# Mutations in a minibinder against a MarR-type protein

The target is an HTH marR-type domain-containing protein from Bacillota.

Target sequence: MDQINNVEAIEKYLRKVDSIIKKKGREILKEYNITGPQFNALQYLIKEGDLTIGEISEKLALAYSTITDLVDRMEKNGLVVRVRDDKDRRVVRIKVLDKGFEILQKVLNRRIDYLEKMLSSFTEEEKSSLVKNLEKLYISMEREL

Starting binder sequence: GNEFKKRVRKRGERIFKRRYKEFKKEMAKHFGKDSKEFKKALKDFKEYQARKIELILEYLAEQ

The two are predicted to dock like this:
């Protein structure tokens, strides 16, 4: 097997694996009845703390009115709650509720559970090699960004 | 930076403690407090939940 065939095969399977992982990710979100933007909003709110609608709008690069609608649906589903800032009652902040935190955890764990199932026939050495080689490739690609 | 990890870990641990308490009650009803199955179920639950907390921390750190 020559070097060109290996590079072509790596490109092919990276493309195929990426496609399947993305499809699985969307299926997992549907299982928990949340959308991609809702999932992204939860991530920012959990990482950065209680944000205003304007701050969420900036993080997601979506219009303010779109975030208002998004937050409405998240609140109805018990994922978040609107709270007023203690010092300026005109300021509304979005706080993630325990259900929202748990859904983020469940989604992330489902993605790992899926990979565990797909890797069930791999030896520990095969998994270790895969991690090492993917990390090496990632580092090379990250430097060029 | 590290402030978010501390905040997220505390929240995850609080939720875990609540879920563990509920799980423990259910397993005691199902297997009985003295059973090997009860003890193993509790150990497995703790290990799995600890790994879940570390996963979310790692994932969010990459954002």
């Amino acid at each position: 097997m020559d070097q060109i065939n290996n590079v072509e095969a790596i490109e092919k399977y990276l493309r195929k694996v990426d496609s399947i992982i993305k499809k699985k990710g969307r299926e997992i979100l549907k299982e928990y009845n949340i959308t991609g933007p809702q999932f992204n909003a939860l991530q920012y709110l959990i990482k950065e703390g209680d944000l205003t609608i304007g701050e969420i709008s900036e993080k997601l690069a979506l219009a303010y009115s779109t975030i208002t609608d998004l937050v409405d649906r998240m609140e109805k589903n018990g994922l978040v709650v609107r709270v007023r800032d203690d010092k300026d009652r005109r300021v509304v902040r979005i706080k993630v509720l325990d259900k929202g935190f748990e859904i983020l955890q469940k989604v992330l764990n489902r993605r790992i559970d899926y990979l565990e199932k797909m890797l069930s026939s791999f030896t520990e050495e095969e998994k270790s090699s895969l991690v090492k080689n993917l990390e090496k490739l990632y580092i090379s690609m990250e430097r060029e960004l | 930076g590290n402030e978010f990890k501390k905040r997220v870990r505390k929240r995850g641990e609080r939720i875990f403690k609540r879920r563990y308490k509920e799980f423990k009650k259910e397993m005691a009803k199902h297997f009985g407090k003295d059973s090997k199955e009860f003890k193993k179920a509790l150990k497995d639950f703790k290990e799995y939940q600890a790994r879940k907390i570390e996963l979310i921390l790692e994932y969010l750190a990459e954002q």

All structures and outcomes described here are predictions from a structural model, plausible but not verified by measurement.

## Serine in place of Leu60

Leu60, in the binder's second helix, rests against target Gln43 and Ile46, and its backbone hydrogen-bonds to target Lys47. Can serine do the same job?

Prediction: The mutation brings a large predicted loss, and the binder cannot be placed with confidence. Serine probably offers too little nonpolar surface. The starting design remains the template, the best design so far.

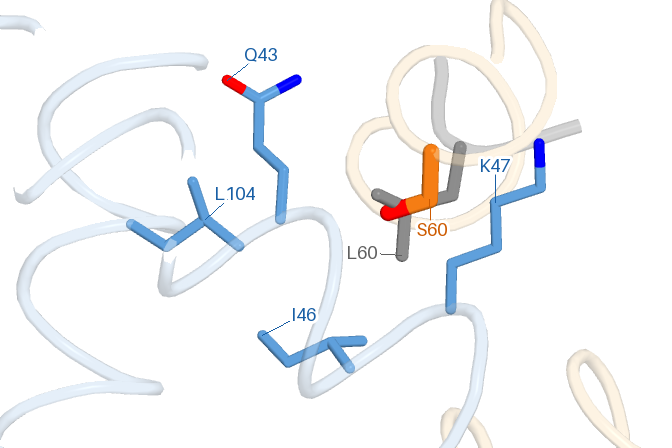
Serine (orange) in place of Leu60 (gray), with target Gln43, Ile46, Lys47 and Leu104 (blue). Each close-up shows one of several predicted models, with close polar atoms joined by dashes; a bond that most other predictions lack is treated as absent in the text.

## Lysine in place of Arg19

Arg19, in the binder's first helix, forms a salt bridge with target Glu102. What does lysine change?

Prediction: Predicted binding is about unchanged, and the template stays. Lysine keeps the bridge, suggesting that either positive side chain serves equally.

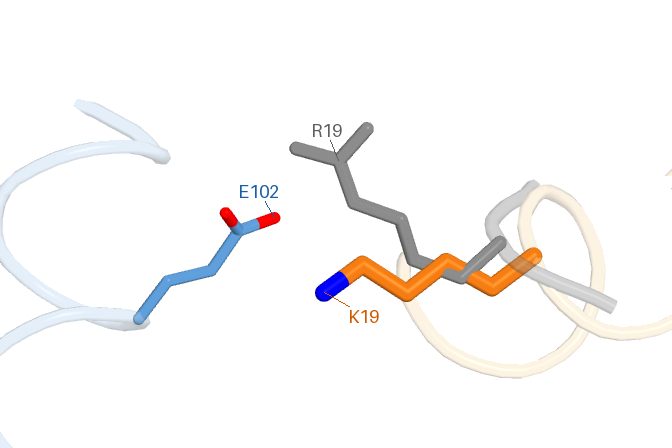
Lysine in place of Arg19, with target Glu102.

## Leucine in place of Gln63

The binder's terminal Gln63 makes a backbone hydrogen bond to target Lys47. How does leucine fare?

Prediction: Predicted binding is improved, and this variant becomes the template. Leucine keeps the bond and lies against target Gln43, Tyr44 and Lys47. The added packing seems to outweigh binder Tyr59 losing contact with target Gln43.

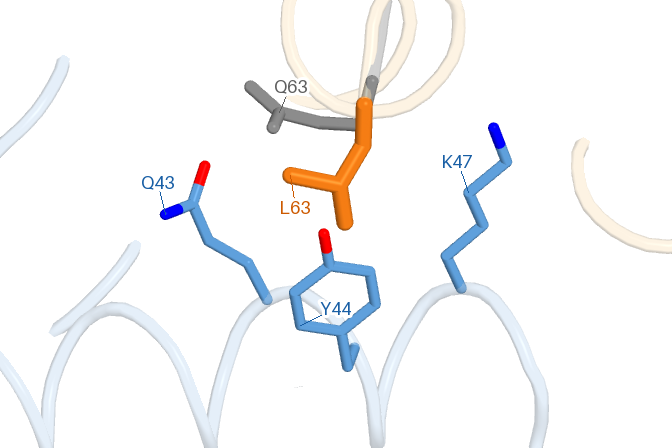
Leucine in place of Gln63, with target Gln43, Tyr44 and Lys47.

## Valine in place of Tyr59, glutamine in place of Leu60

Binder Tyr59 touches target Leu108 and hydrogen-bonds to Arg111, while binder Leu60 covers target Gln43, Ile46 and Lys47. What if both change?

Prediction: The pair is predicted to be strongly deleterious, and no reliable bound arrangement emerges. A polar residue at position 60 is again suspect, though the two effects cannot be separated.

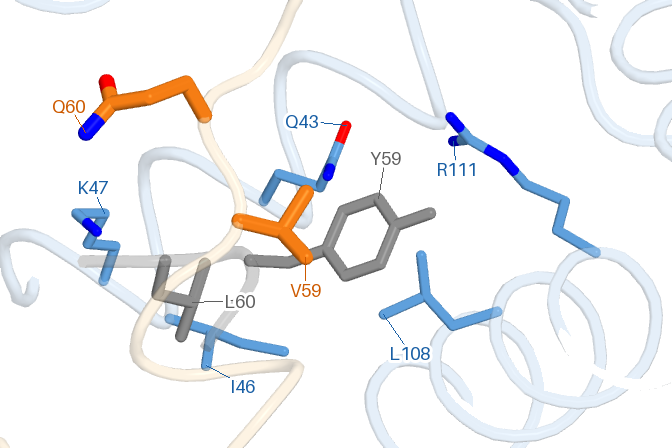
Valine and glutamine in place of Tyr59 and Leu60, with target Gln43, Ile46, Lys47, Leu108 and Arg111.

## Tryptophan in place of Phe4, lysine in place of Tyr48

Phe4, early in the binder's first helix, leans on target Lys47; Tyr48, in its second, grazes target Asn109 and Asp113. What do tryptophan and lysine bring?

Prediction: There is a predicted gain, and both join the template. Tryptophan still meets target Lys47, while the new lysine finds no lasting partner. These contacts do not explain the gain or assign it to either mutation.

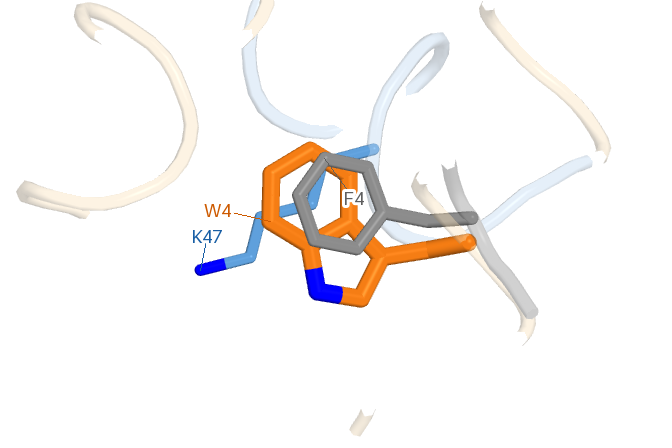
Tryptophan in place of Phe4, with target Lys47.

## Asparagine in place of Arg14

Arg14, in the binder's first helix, only brushes target Asp98. Does asparagine make a difference?

Prediction: The mutation is predicted to be neutral and is not kept. Asparagine makes no steady contact, but there was apparently little to lose.

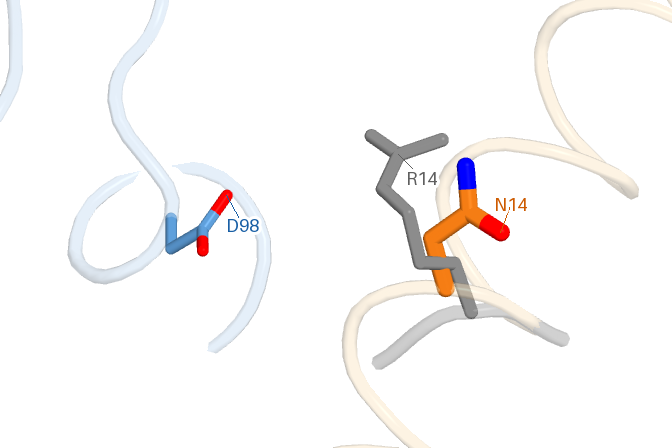
Asparagine in place of Arg14, with target Asp98.

## Glutamate in place of Trp4

Binder Trp4 lies against the positively charged target Lys47. How does a negative glutamate compare?

Prediction: Predicted binding is sharply reduced. Glutamate still touches that lysine but forms no salt bridge. An aromatic ring may suit the lysine's hydrocarbon stem better than an opposite charge does.

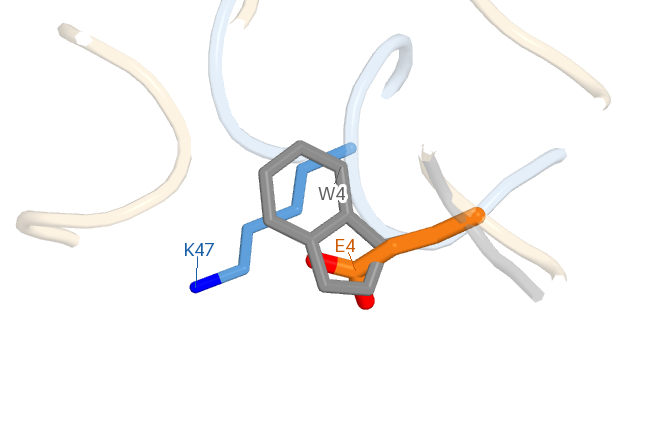
Glutamate in place of Trp4, with target Lys47.

## Methionine in place of Ile56, leucine in place of Ala61

In the binder's second helix, Ile56 sits against target Phe101, Leu104 and Leu108, and binder Ala61 hardly reaches target Lys47. What do longer side chains do?

Prediction: The result is a predicted loss. Methionine adds target Ile46 and Gln105, and leucine reaches target Gln43, Tyr44 and Lys47. However, binder Leu55 and Tyr59 leave target Leu108, and binder Val8 leaves target Ile46, so the new contacts may displace better ones.

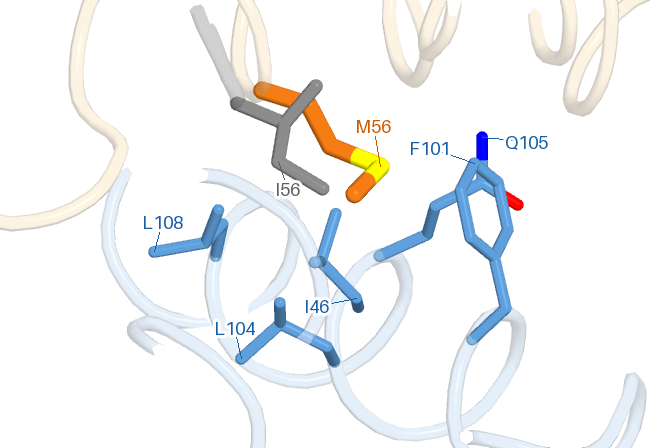
Methionine in place of Ile56, with target Ile46, Phe101, Leu104, Gln105 and Leu108.

## Aspartate in place of both Val8 and Leu63

Val8, in the binder's first helix, contacts target Ile46 and Phe101; binder Leu63 covers target Gln43, Tyr44 and Lys47. How are two aspartates received?

Prediction: The predicted loss is large, with no dependable placement of the binder. Burying charge against nonpolar surface is probably costly, though either mutation could be responsible.

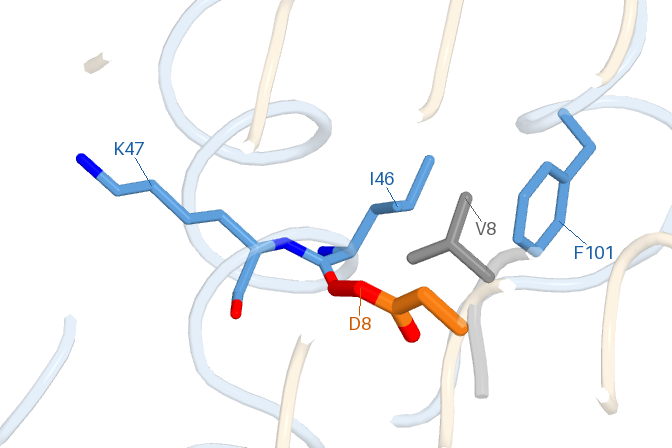
Aspartate in place of Val8, with target Ile46, Lys47 and Phe101.

## Glutamate in place of Trp4, asparagine in place of Ile15

Binder Trp4 meets target Lys47, and Ile15, along the same helix, touches target Asp98, Phe101 and Glu102. What happens when both become polar?

Prediction: Predicted binding is greatly reduced. Glutamate stays against target Lys47, while asparagine retains only target Phe101. Glutamate alone already gives a large loss, so asparagine's share is uncertain.

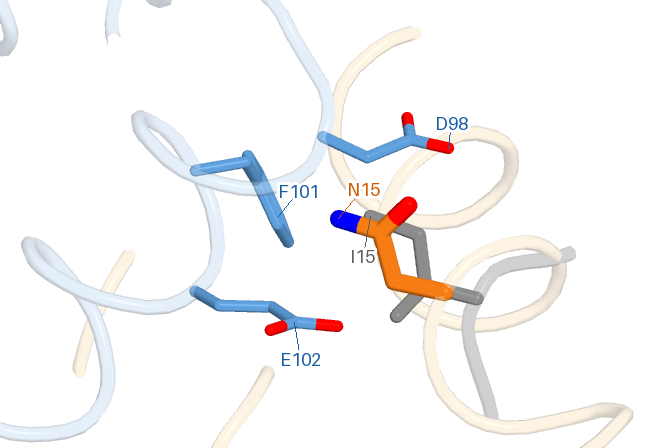
Asparagine in place of Ile15, with target Asp98, Phe101 and Glu102.

## Glutamine in place of Arg19, isoleucine in place of Tyr59

Binder Arg19 pairs with target Glu102. In this template, binder Tyr59 touches target Phe39, Gln43 and Leu108 and hydrogen-bonds to Arg111. What follows from replacing both?

Prediction: The pair is predicted to be neutral, leaving the template as it is. Glutamine hydrogen-bonds to target Gln105, and isoleucine keeps only target Leu108. The effects may be small or may cancel.

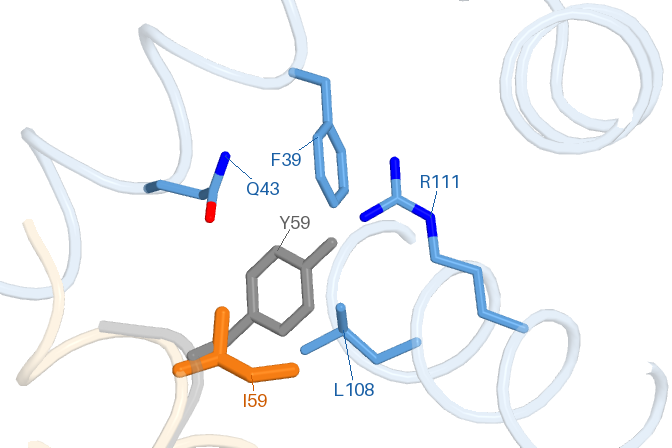
Isoleucine in place of Tyr59, with target Phe39, Gln43, Leu108 and Arg111.

## Glutamine in place of Arg19, threonine in place of Lys52

Binder Arg19 bridges to target Glu102, and Lys52, in the binder's second helix, rests on target Asn109. How do two shorter, uncharged residues perform?

Prediction: A large predicted gain makes this variant the template. Glutamine hydrogen-bonds to target Glu102 and Gln105, and threonine to target Asn109. Binder Phe16 now reaches target Gln105, and binder Lys48 forms a salt bridge with target Asp113. Together the mutations may seat the binder better along this polar stretch of helix; neither is tested alone.

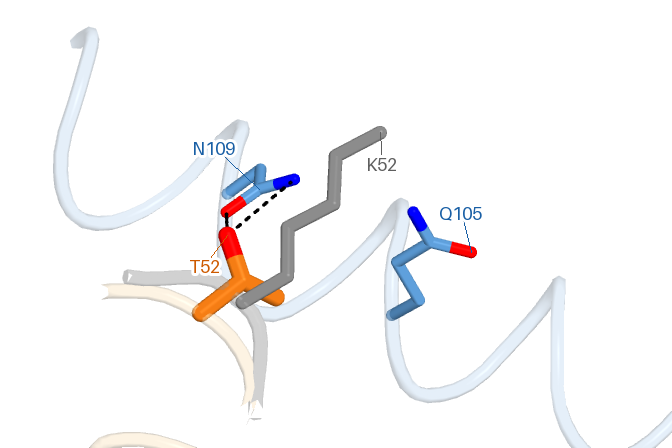
Threonine in place of Lys52, with target Gln105 and Asn109.

## Glutamate in place of Arg18

Arg18, in the binder's first helix, forms salt bridges with target Asp98 and Glu102. What does reversing its charge do?

Prediction: Predicted binding is essentially unchanged, and the template keeps arginine. Glutamate has no stable target contact. The lost bridges may be worth little because water competes for the charged groups.

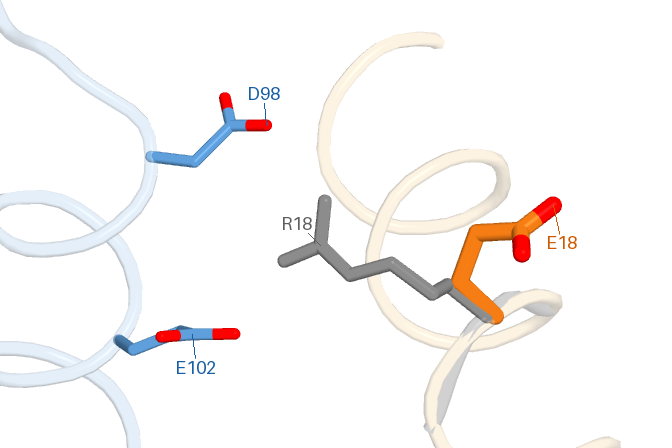
Glutamate in place of Arg18, with target Asp98 and Glu102.

## Arginine in place of Lys48, valine in place of Tyr59

Binder Lys48 touches target Asn109 and pairs with Asp113; binder Tyr59 meets target Leu108 and hydrogen-bonds to Arg111. Can arginine and valine substitute?

Prediction: There is no appreciable predicted change, and neither is adopted. Arginine preserves lysine's contacts, and valine keeps target Leu108 without the hydrogen bond. This tolerance suggests that glutamine at position 60 drove the loss in the earlier valine variant.

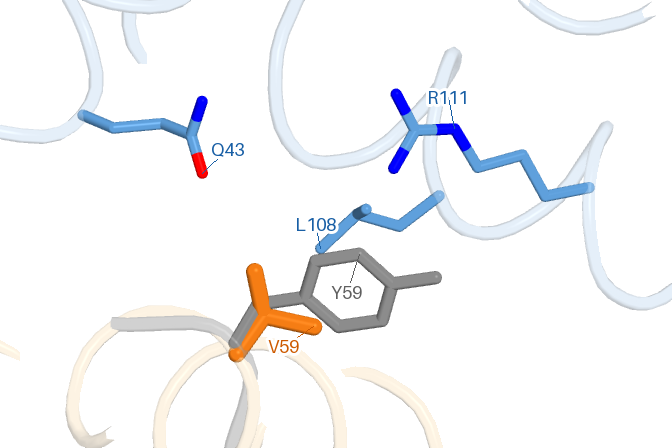
Valine in place of Tyr59, with target Gln43, Leu108 and Arg111.

## Tyrosine in place of both Arg14 and Lys48

Binder Arg14 now forms a salt bridge with target Asp98, as binder Lys48 does with target Asp113. What is the effect of two tyrosines?

Prediction: Predicted binding is reduced. Both bridges vanish, though binder Tyr48 still touches target Asn109. Since position 14 tolerated asparagine, position 48 is the likelier cause, but this variant does not isolate it.

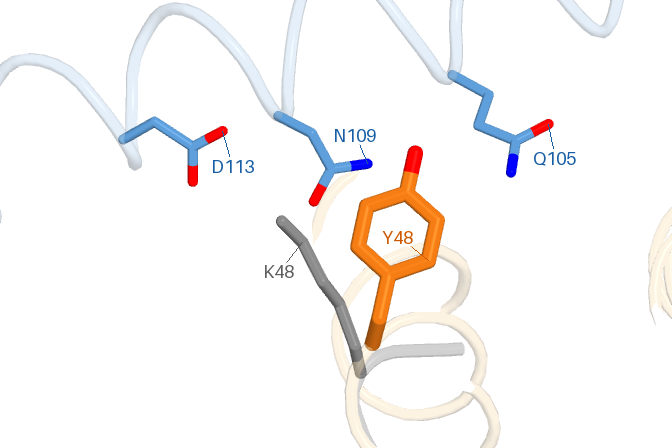
Tyrosine in place of Lys48, with target Gln105, Asn109 and Asp113.

## Lysine in place of Gln19

Binder Gln19 hydrogen-bonds to target Glu102 and Gln105. What if lysine returns a positive charge here?

Prediction: The mutation is predicted to be deleterious. Lysine makes neither bond and only skims target Gln105, which also loses contact with binder Phe16. An amide, able to donate and accept hydrogen bonds, seems to suit this template better.

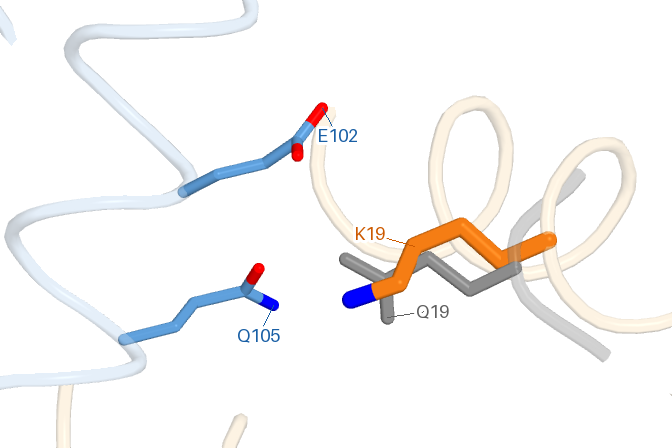
Lysine in place of Gln19, with target Glu102 and Gln105.

## Arginine in place of Lys48, isoleucine in place of Tyr59

Binder Lys48 engages target Asn109 and Asp113, and binder Tyr59 engages target Leu108 and Arg111. How do arginine and isoleucine compare?

Prediction: The variant is predicted to be neutral and is not carried forward. Arginine holds the salt bridge and isoleucine rests on target Leu108, which may be all these positions require.

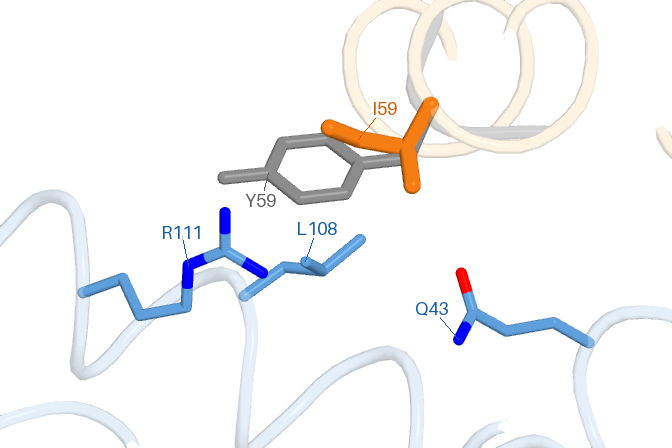
Isoleucine in place of Tyr59, with target Gln43, Leu108 and Arg111.

## Leucine in place of Phe16, glutamate in place of Leu55

Phe16, in the binder's first helix, contacts target Gln105; Leu55, in its second, lies on target Leu108 and Ile112. What comes of changing both?

Prediction: The pair gives a predicted loss. Both new side chains make only glancing contact with the target. Leucine may lack the ring's reach, and glutamate probably suits the nonpolar patch poorly, but their shares are unresolved.

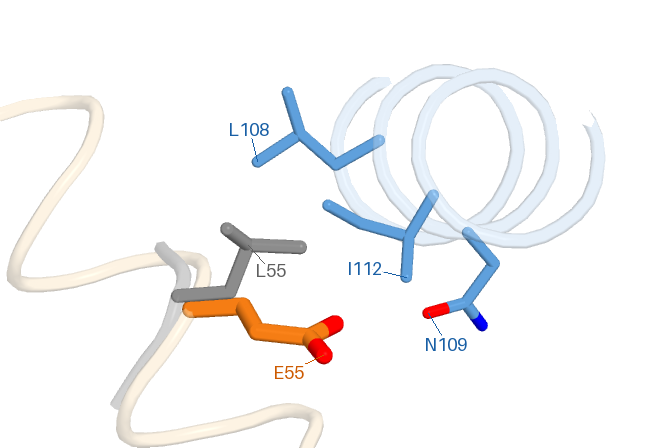
Glutamate in place of Leu55, with target Leu108, Asn109 and Ile112.

## What does this target want from a binder?

The best variant, a large predicted gain over the start, has tryptophan in place of Phe4, glutamine in place of Arg19, lysine in place of Tyr48, threonine in place of Lys52 and leucine in place of Gln63.

Its sequence: GNEWKKRVRKRGERIFKRQYKEFKKEMAKHFGKDSKEFKKALKDFKEKQARTIELILEYLAEL

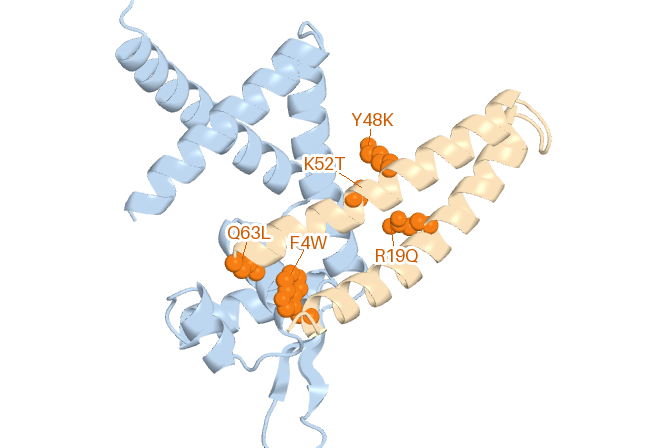
The final complex, with the target pale blue, the binder pale orange and side chains that differ from the start as orange spheres.

The predictions favor a nonpolar core, with binder Val8, Ile15, Leu55 and Ile56 covering target Ile46, Phe101, Leu104, Leu108 and Ile112. Beside it, they favor leucines at binder positions 60 and 63 and an aromatic ring at 4, gathered around target Lys47.

Along the polar edge, they favor binder Gln19 and Thr52 together, hydrogen-bonding to target Glu102, Gln105 and Asn109, with lysine or arginine at binder position 48 facing target Asp113. The binder's arginines at 14 and 18 appear less important, and position 59 accepts valine or isoleucine alongside arginine at 48.

The predictions argue against serine or glutamine at binder position 60 and glutamate at 4. On the evidence of paired mutations, they also disfavor acidic residues at 8, 55 and 63, and longer side chains at 56 and 61 that add contacts at the expense of existing packing.